An isoleucine just ahead of a glycine-rich loop marks this site on the probable transcription termination protein NusA from Methanomicrobia. Its hydrophobic side chain lies among residues that offer little but backbone, with charged groups farther out. Our binder is a helical miniprotein of 80 residues. Every structure and binding effect described here comes from evaluating computer-built interfaces, and none has been measured.

Target sequence: MMTLKLNTENIRYINIFEDITGTKVKDCIVDNEMNKIIVVVEQGKIGRAIGKGGSNIKKIKRLLNKNIEIIEYSSDIMEFITNIMGNICVKNVRILEKNGKKCVYIEVPQKEKGIAIGKRGQRIKKVKMLLRRNQNIDDVVIS

Starting binder: NEEARDDLKTLYSAGSLYLRYVRKKYRKGLMAEEKDRRDAIDNMREQIKLMRRIMEENGIKSERAEKLIKEMEEFAKLLQ

A model of the two together, with the target as the first chain:
């Protein structure tokens, strides 16, 4: 299970990331199973976060001995979804509200559905967590 | 050679993210200033250089890294 932002370990990762990159972290999720941290960075700062030639990310990876995934924050849910999905094509997004619950339906090409869900659902769990924490979305379905 | 492959994965991920980011800015008309275009070109060229160096020095072949490099080179020409 991915680690919540509030524990001492996440705070340490956030501080190191912000110190090296000079960017503000909006969210940090630790995936110990994959030896990875997922960092949501303030909008417009991806270039600074990566550093010239990837220098910042390489330094952070070496210091933390963890793989780093960076996602650009956006207050626009459509943009944030595309940022989360990365290289996965997003054909369409629908948001439906029922009984006060918001559910997002993300349409992807048939060939990419397996990738979008991920092994044992690991990727869709990540997508759900990011959207819940940053956009108040209650559920996500890949269609 | 495991460390080199891991370094390549890191640079590939950073480059892929960066290319998506600068393409998005370009589509939104946010790269009108020459300085912004030059900075993006320089950063992409540095990333290409580092990925190529790792592959050449370690005898690593990566189809996805070569594809990303080609896409970054094409976009850099577009920005010039």
């Amino acid at each position: 299970m991915m680690t919540l932002k509030l524990n001492t370990e996440n705070i340490r990762y956030i501080n190191i990331f912000e110190d090296i990159t000079g960017t503000k972290v909006k969210d940090c999720i630790v995936d110990n199973e994959m030896n990875k941290i997922i960092v949501v960075v303030e909008q417009g700062k991806i270039g600074r976060a990566i550093g010239k030639g990837g220098s910042n990310i390489k330094k952070i990876k070496r210091l933390l001995n963890k793989n780093i995934e960076i996602i650009e924050y956006s207050s626009d849910i459509m943009e944030f979804i595309t940022n989360i999905m990365g290289n996965i094509c997003v054909k369409n997004v629908r948001i439906l509200e029922k009984n006060g619950k918001k559910c997002v339906y993300i349409e992807v090409p048939q060939k990419e559905k397996g990738i979008a869900i991920g092994k044992r659902g690991q990727r869709i769990k990540k997508v759900k967590m990011l959207l819940r924490r940053n956009q108040n979305i209650d559920d996500v379905v890949i269609s | 050679n495991e460390e080199a492959r891991d370094d390549l994965k890191t640079l590939y991920s950073a480059g892929s993210l960066y290319l998506r980011y600068v393409r998005k800015k370009y589509r939104k008309g946010l790269m009108a200033e020459e300085k912004d275009r030059r900075d993006a070109i320089d950063n992409m060229r540095e990333q290409i250089k580092l990925m190529r160096r790792i592959m050449e020095e370690n005898g690593i072949k990566s189809e996805r890294a070569e594809k990303l490099i080609k896409e970054m080179e094409e976009f850099a020409k577009l920005l010039q």

Each variant makes one swap in the binder and is compared with the reference, the best design so far.

The binder's Leu17, on its first helix, nestles against the target's Ile46, Ile50 and Ile70. What does the swap Leu17Ile do?

Prediction: It destabilizes the complex greatly, and the variant cannot be placed reliably on the target. Isoleucine branches closer to the backbone than leucine, so this patch probably demands a particular shape as well as hydrophobicity.

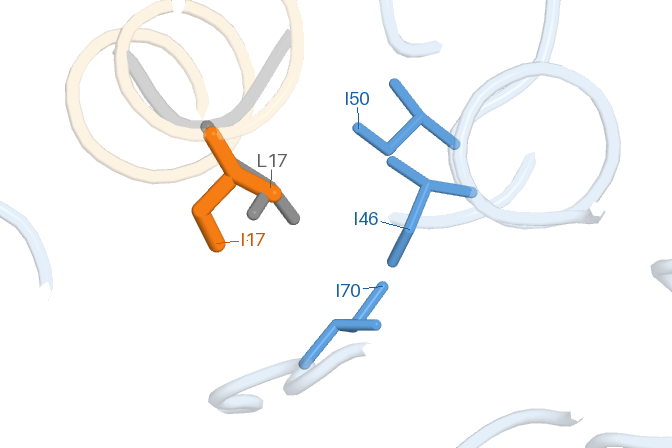
Leu17Ile beside Ile46, Ile50 and Ile70, with the old side chain gray, the new one orange and target residues blue. Throughout, dashed lines are the polar contacts of just the one model drawn; only those that persist from model to model count as bonds in the text.

One turn along, Tyr21 lies against the target's Gly44, Ile46 and Glu72 and hydrogen-bonds to the Gly44 backbone. How does Tyr21Asp compare?

Prediction: The variant ranks lower. Aspartate still touches Ile46 but loses Gly44 and brings a negative charge near Glu72, while the binder's hydrogen bonds to target Asn87 disappear. Lost ring contact and repulsion may both contribute.

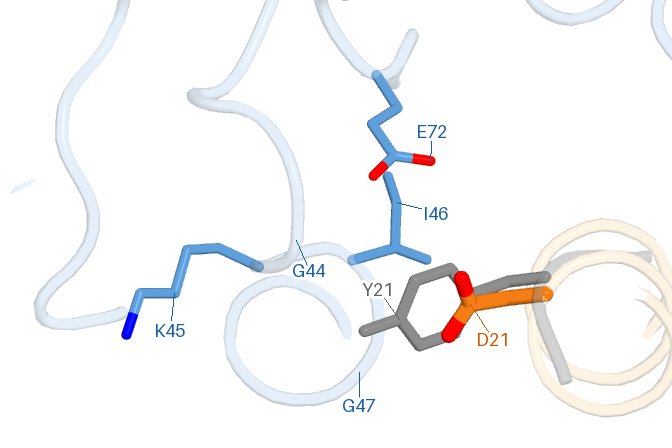
Tyr21Asp with the target's Gly44, Ile46 and Glu72.

The binder's Ser13 has no lasting contact with the target. What follows from Ser13Glu?

Prediction: The swap stabilizes the complex, and this variant becomes the reference. Glutamate makes no steady contact either, although the binder's Thr10 gains a hydrogen bond to target Lys61. The benefit may be indirect, perhaps because glutamate suits a helix better than serine.

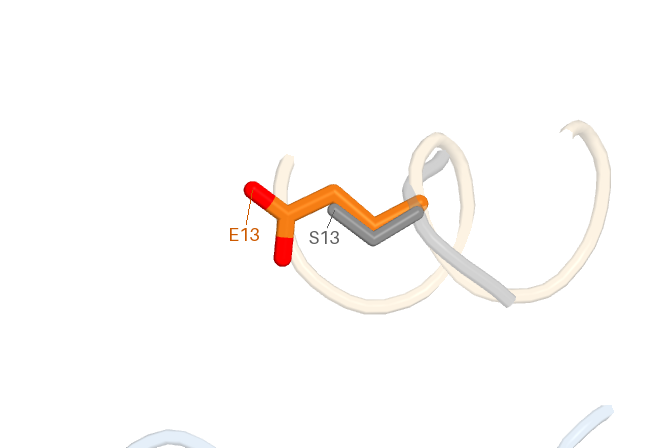
Ser13Glu, with no target residue near enough to draw.

Lys25, farther along the same helix, also lacks a steady partner on the target. Does Lys25Ala make a difference?

Prediction: It is very harmful. Alanine makes no contact of its own, but the binder's Tyr21 loses its hold on target Gly44. The lysine may help position that ring, though the contacts do not show how.

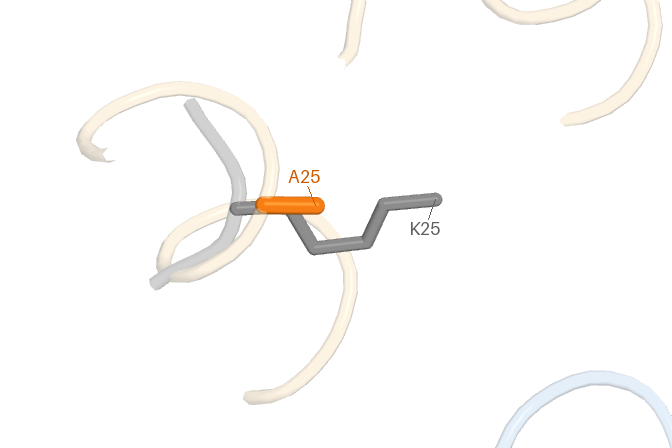
Lys25Ala, with no target residue in drawing range.

The binder's Arg20 rests on the target's loop at Gly86 and Asn87, hydrogen-bonding to the latter. Where does Arg20Gln rank?

Prediction: Below the reference. Glutamine keeps the Gly86 contact but lets go of Asn87. Arginine's length and charged, hydrogen-donating tip seem better able to engage both.

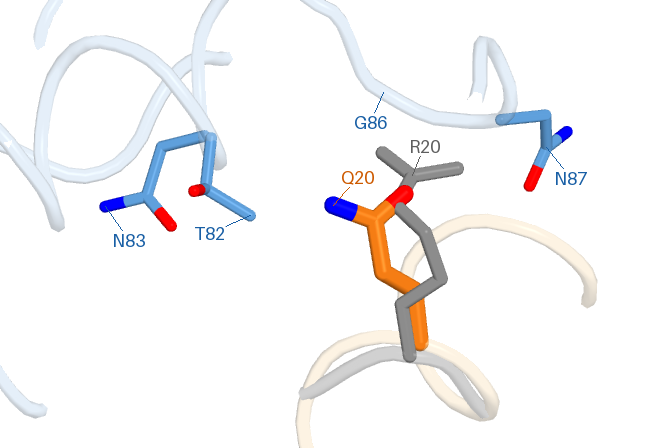
Arg20Gln near the target's Gly86 and Asn87.

Return to Leu17 and its cluster of target isoleucines. What happens with Leu17Lys?

Prediction: The variant ranks far lower. Lysine forms a salt bridge with target Glu69 and touches Ile70, hydrogen-bonding to its backbone, but abandons Ile46 and Ile50. Several binder hydrogen bonds nearby change too. The new polar contacts apparently cannot repay the loss of leucine's hydrophobic fit.

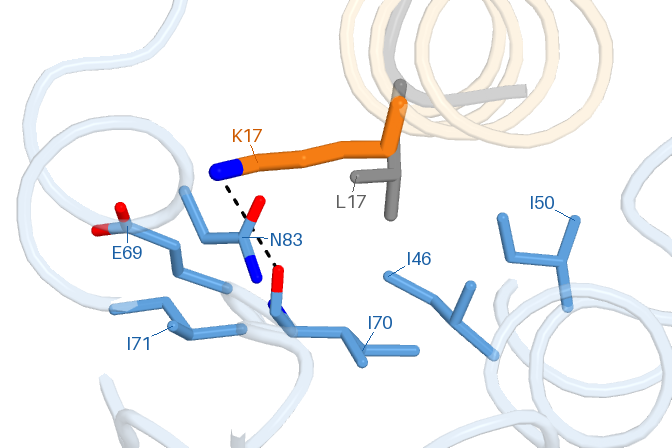
Leu17Lys among the target's Ile46, Ile50, Glu69 and Ile70.

Near the end of the first helix, Lys28 forms a salt bridge with target Glu79. What is the effect of Lys28Asn?

Prediction: The swap is harmless but brings no gain, so the reference stays. Asparagine has no steady target contact. The bridge may be worth little because it is peripheral and the binder's Lys24 also pairs with Glu79.

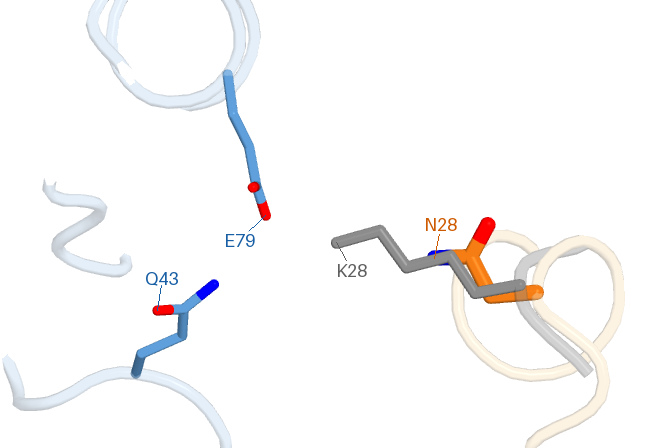
Lys28Asn with the target's Gln43 and Glu79.

Consider Arg20 again, with its contacts to the target's Gly86 and Asn87. How does the charge reversal Arg20Glu fare?

Prediction: It strongly destabilizes the complex. Glutamate touches Asn87 without the hydrogen bond, and the binder's Tyr21 slips away from target Gly44 and Glu72. Since neutral glutamine costs less, negative charge seems an added burden here.

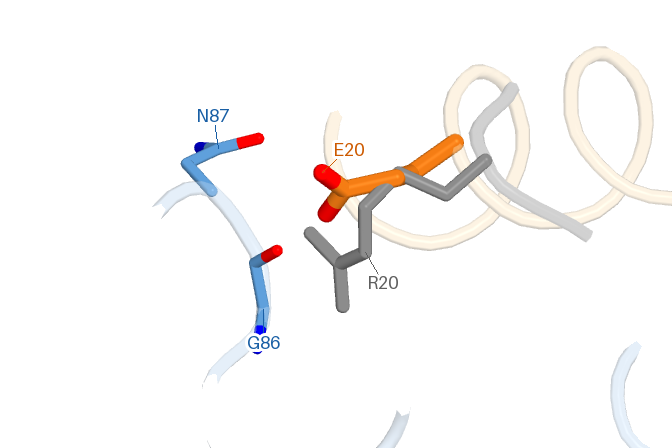
Arg20Glu beside the target's Gly86 and Asn87.

At the same position, where arginine hydrogen-bonds to target Asn87, what does Arg20Asn bring?

Prediction: This variant ranks lower. Asparagine keeps a hydrogen bond to Asn87 but no longer lies along the loop. That bond alone is evidently insufficient, which suggests that arginine's reach or charge also counts.

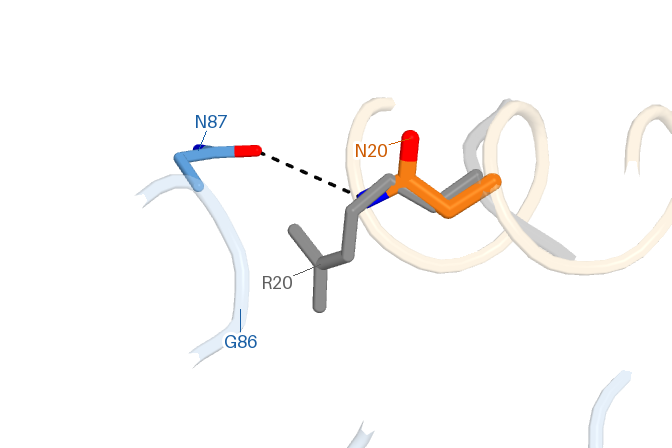
Arg20Asn facing the target's Gly86 and Asn87.

On the binder's second helix, Gln47 leans on Gly53 in the target's glycine-rich loop. How does Gln47Tyr turn out?

Prediction: The ranking is essentially unchanged, and the swap is not kept. Tyrosine covers Gly53 and Gly54 and hydrogen-bonds to the Gly54 backbone, while the binder's Tyr21 loses contact with target Glu72. Gains and losses may cancel.

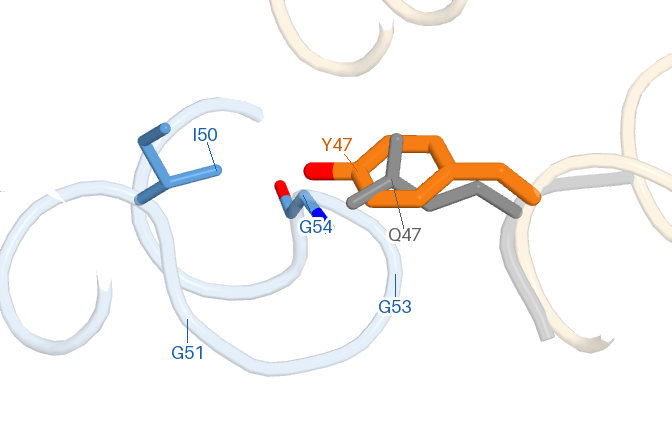
Gln47Tyr near the target's Gly53 and Gly54.

Leu78 belongs to the binder's third helix and has no steady target contact. What comes of Leu78Ile?

Prediction: It is neutral, leaving the reference in place. Isoleucine also stays clear of the target, and the binder presumably accommodates either shape here.

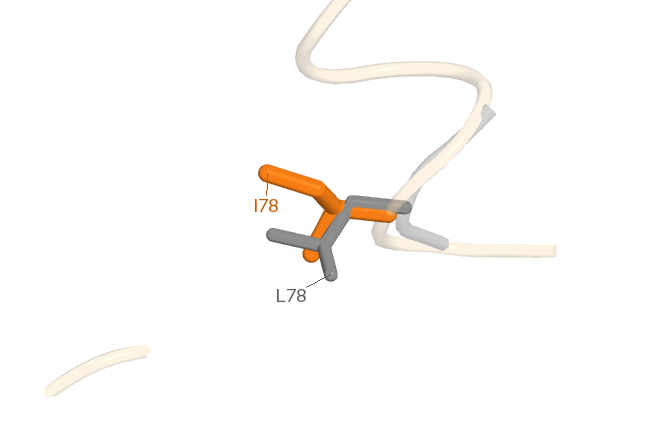
Leu78Ile, with no target residue close enough to show.

Back on the first helix, Tyr21 spans the target's Gly44, Ile46 and Glu72. What does Tyr21Val do?

Prediction: The swap is harmful. Valine touches only Ile46, and the binder's Leu17 and Tyr18 lose contact with target Ile70 and Gly47, respectively. With both an acidic and a hydrophobic replacement ranking lower, tyrosine's long ring and hydroxyl look important.

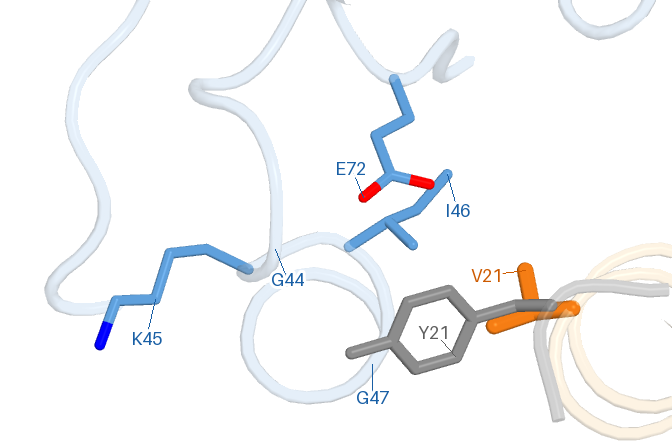
Tyr21Val with the target's Gly44, Ile46 and Glu72.

The binder's Leu50, on the second helix, presses against target Gly53. How does Leu50Val compare?

Prediction: It stabilizes the complex and joins Ser13Glu in the new reference. Valine only grazes Gly53, and the binder's Thr10 loses its hydrogen bond to target Lys61. However, the binder's Leu11 now meets target Gly54, its Ala14 meets target Ile50, and its Glu3 forms a salt bridge with target Arg62. The smaller side chain may let the first helix settle closer.

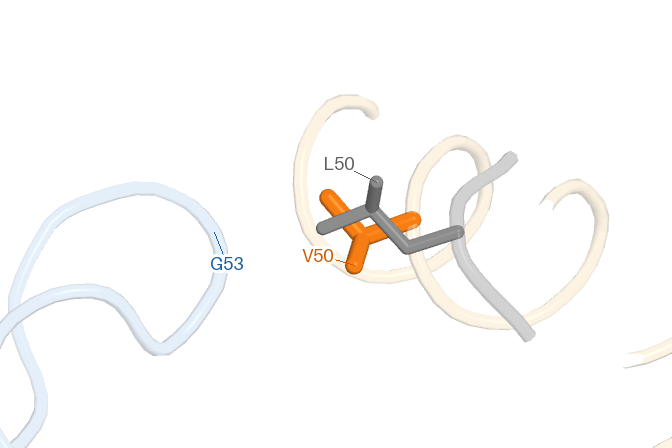
Leu50Val beside the target's Gly53.

In this reference, the binder's Ala14 sits against target Ile50. What is the outcome of Ala14Asp?

Prediction: The variant ranks much lower. Aspartate touches target Ile50 and Ile57. Polar contacts shift elsewhere, and the binder's Leu11 parts from target Gly54 and Lys58. A larger, charged group is probably hard to bury against these isoleucines.

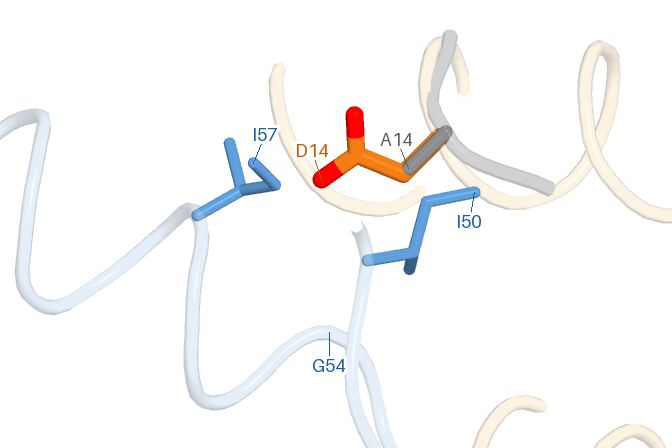
Ala14Asp with the target's Ile50, Gly54 and Ile57.

Glu46, on the binder's second helix, lies along the target's Lys52 and Gly53. Does Glu46Gln change the picture?

Prediction: The variant ranks about level with the reference and is not adopted. Glutamine keeps the same contacts. The glutamate has no salt bridge to Lys52, so its charge likely adds little.

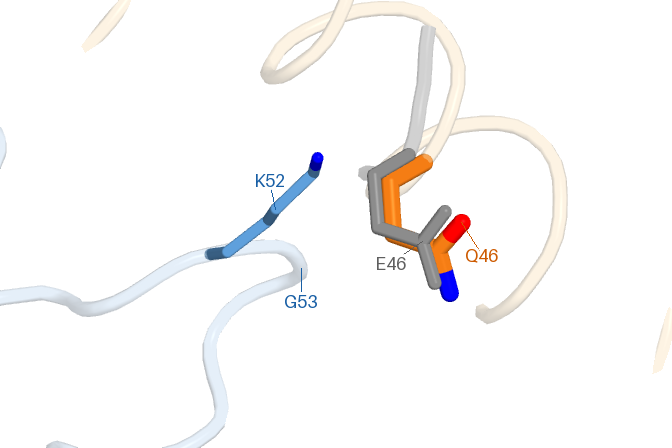
Glu46Gln alongside the target's Lys52 and Gly53.

Early in the first helix, Asp6 forms a salt bridge with target Lys61. What about Asp6Glu?

Prediction: The swap is neither helpful nor harmful, and aspartate stays. Glutamate preserves the bridge, presumably because the flexible lysine can meet an acid of either length.

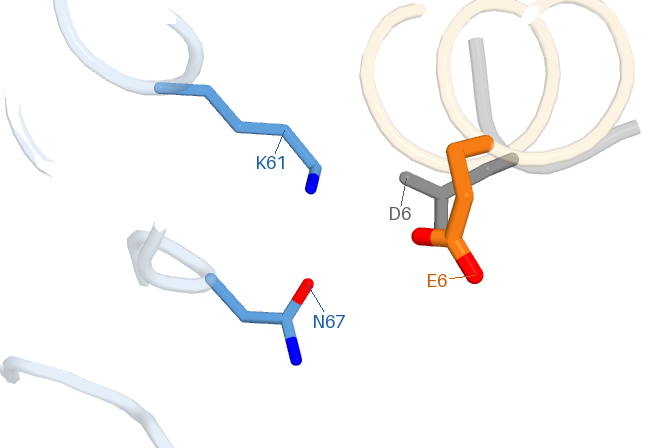
Asp6Glu with the target's Lys61 and Asn67.

Look again at Ala14 and its contact with target Ile50. How does Ala14Arg fare?

Prediction: It severely destabilizes the complex, and no dependable binding arrangement emerges. Together with the aspartate result, this suggests a tight hydrophobic space that excludes larger, charged side chains of either sign.

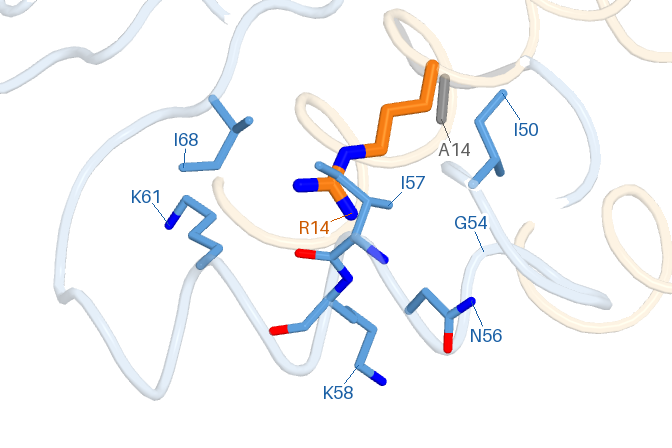
Ala14Arg laid onto the reference's pose, near the target's Ile50, Ile57, Lys58 and Lys61.

The best design therefore carries Ser13Glu and Leu50Val. It ranks far higher than the starting binder, and its interface is predicted with confidence.

Final binder: NEEARDDLKTLYEAGSLYLRYVRKKYRKGLMAEEKDRRDAIDNMREQIKVMRRIMEENGIKSERAEKLIKEMEEFAKLLQ

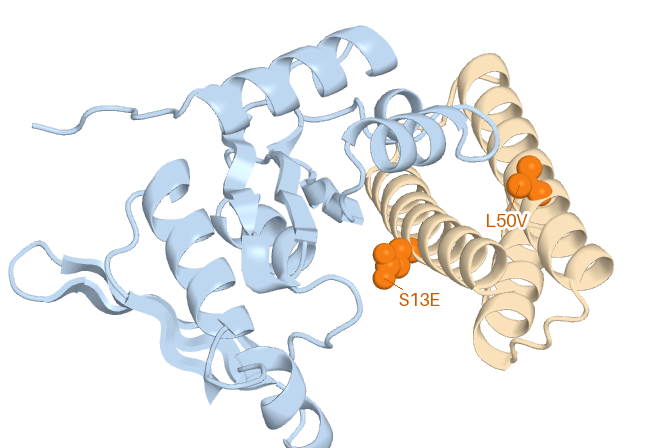
The final complex, with the target pale blue, the binder pale orange and the changed side chains as orange spheres.

For this target, the predictions favor a helix laid closely over its Ile46, Ile50 and Ile70. On the binder, that means leucine at position 17 and a small nonpolar residue, alanine, at 14. Tyrosine at 21 reaches the target's Gly44 backbone, and arginine at 20 engages its Gly86 and Asn87. On the second helix, valine is preferred to leucine at 50, opposite the glycine-rich loop. Glutamate at 13 and lysine at 25 are also favored despite lacking steady target contacts.

Around the rim, binder acids face the target's Lys61 and Arg62, and binder lysines face its Glu72 and Glu79. Binder positions 6, 28, 46 and 47 tolerate the swaps tried, as does 78 away from the interface. The predictions argue most strongly against charged residues at 14 or 17, isoleucine at 17, an acid at 20 and alanine at 25, and they also disfavor shortening the side chains at 20 and 21.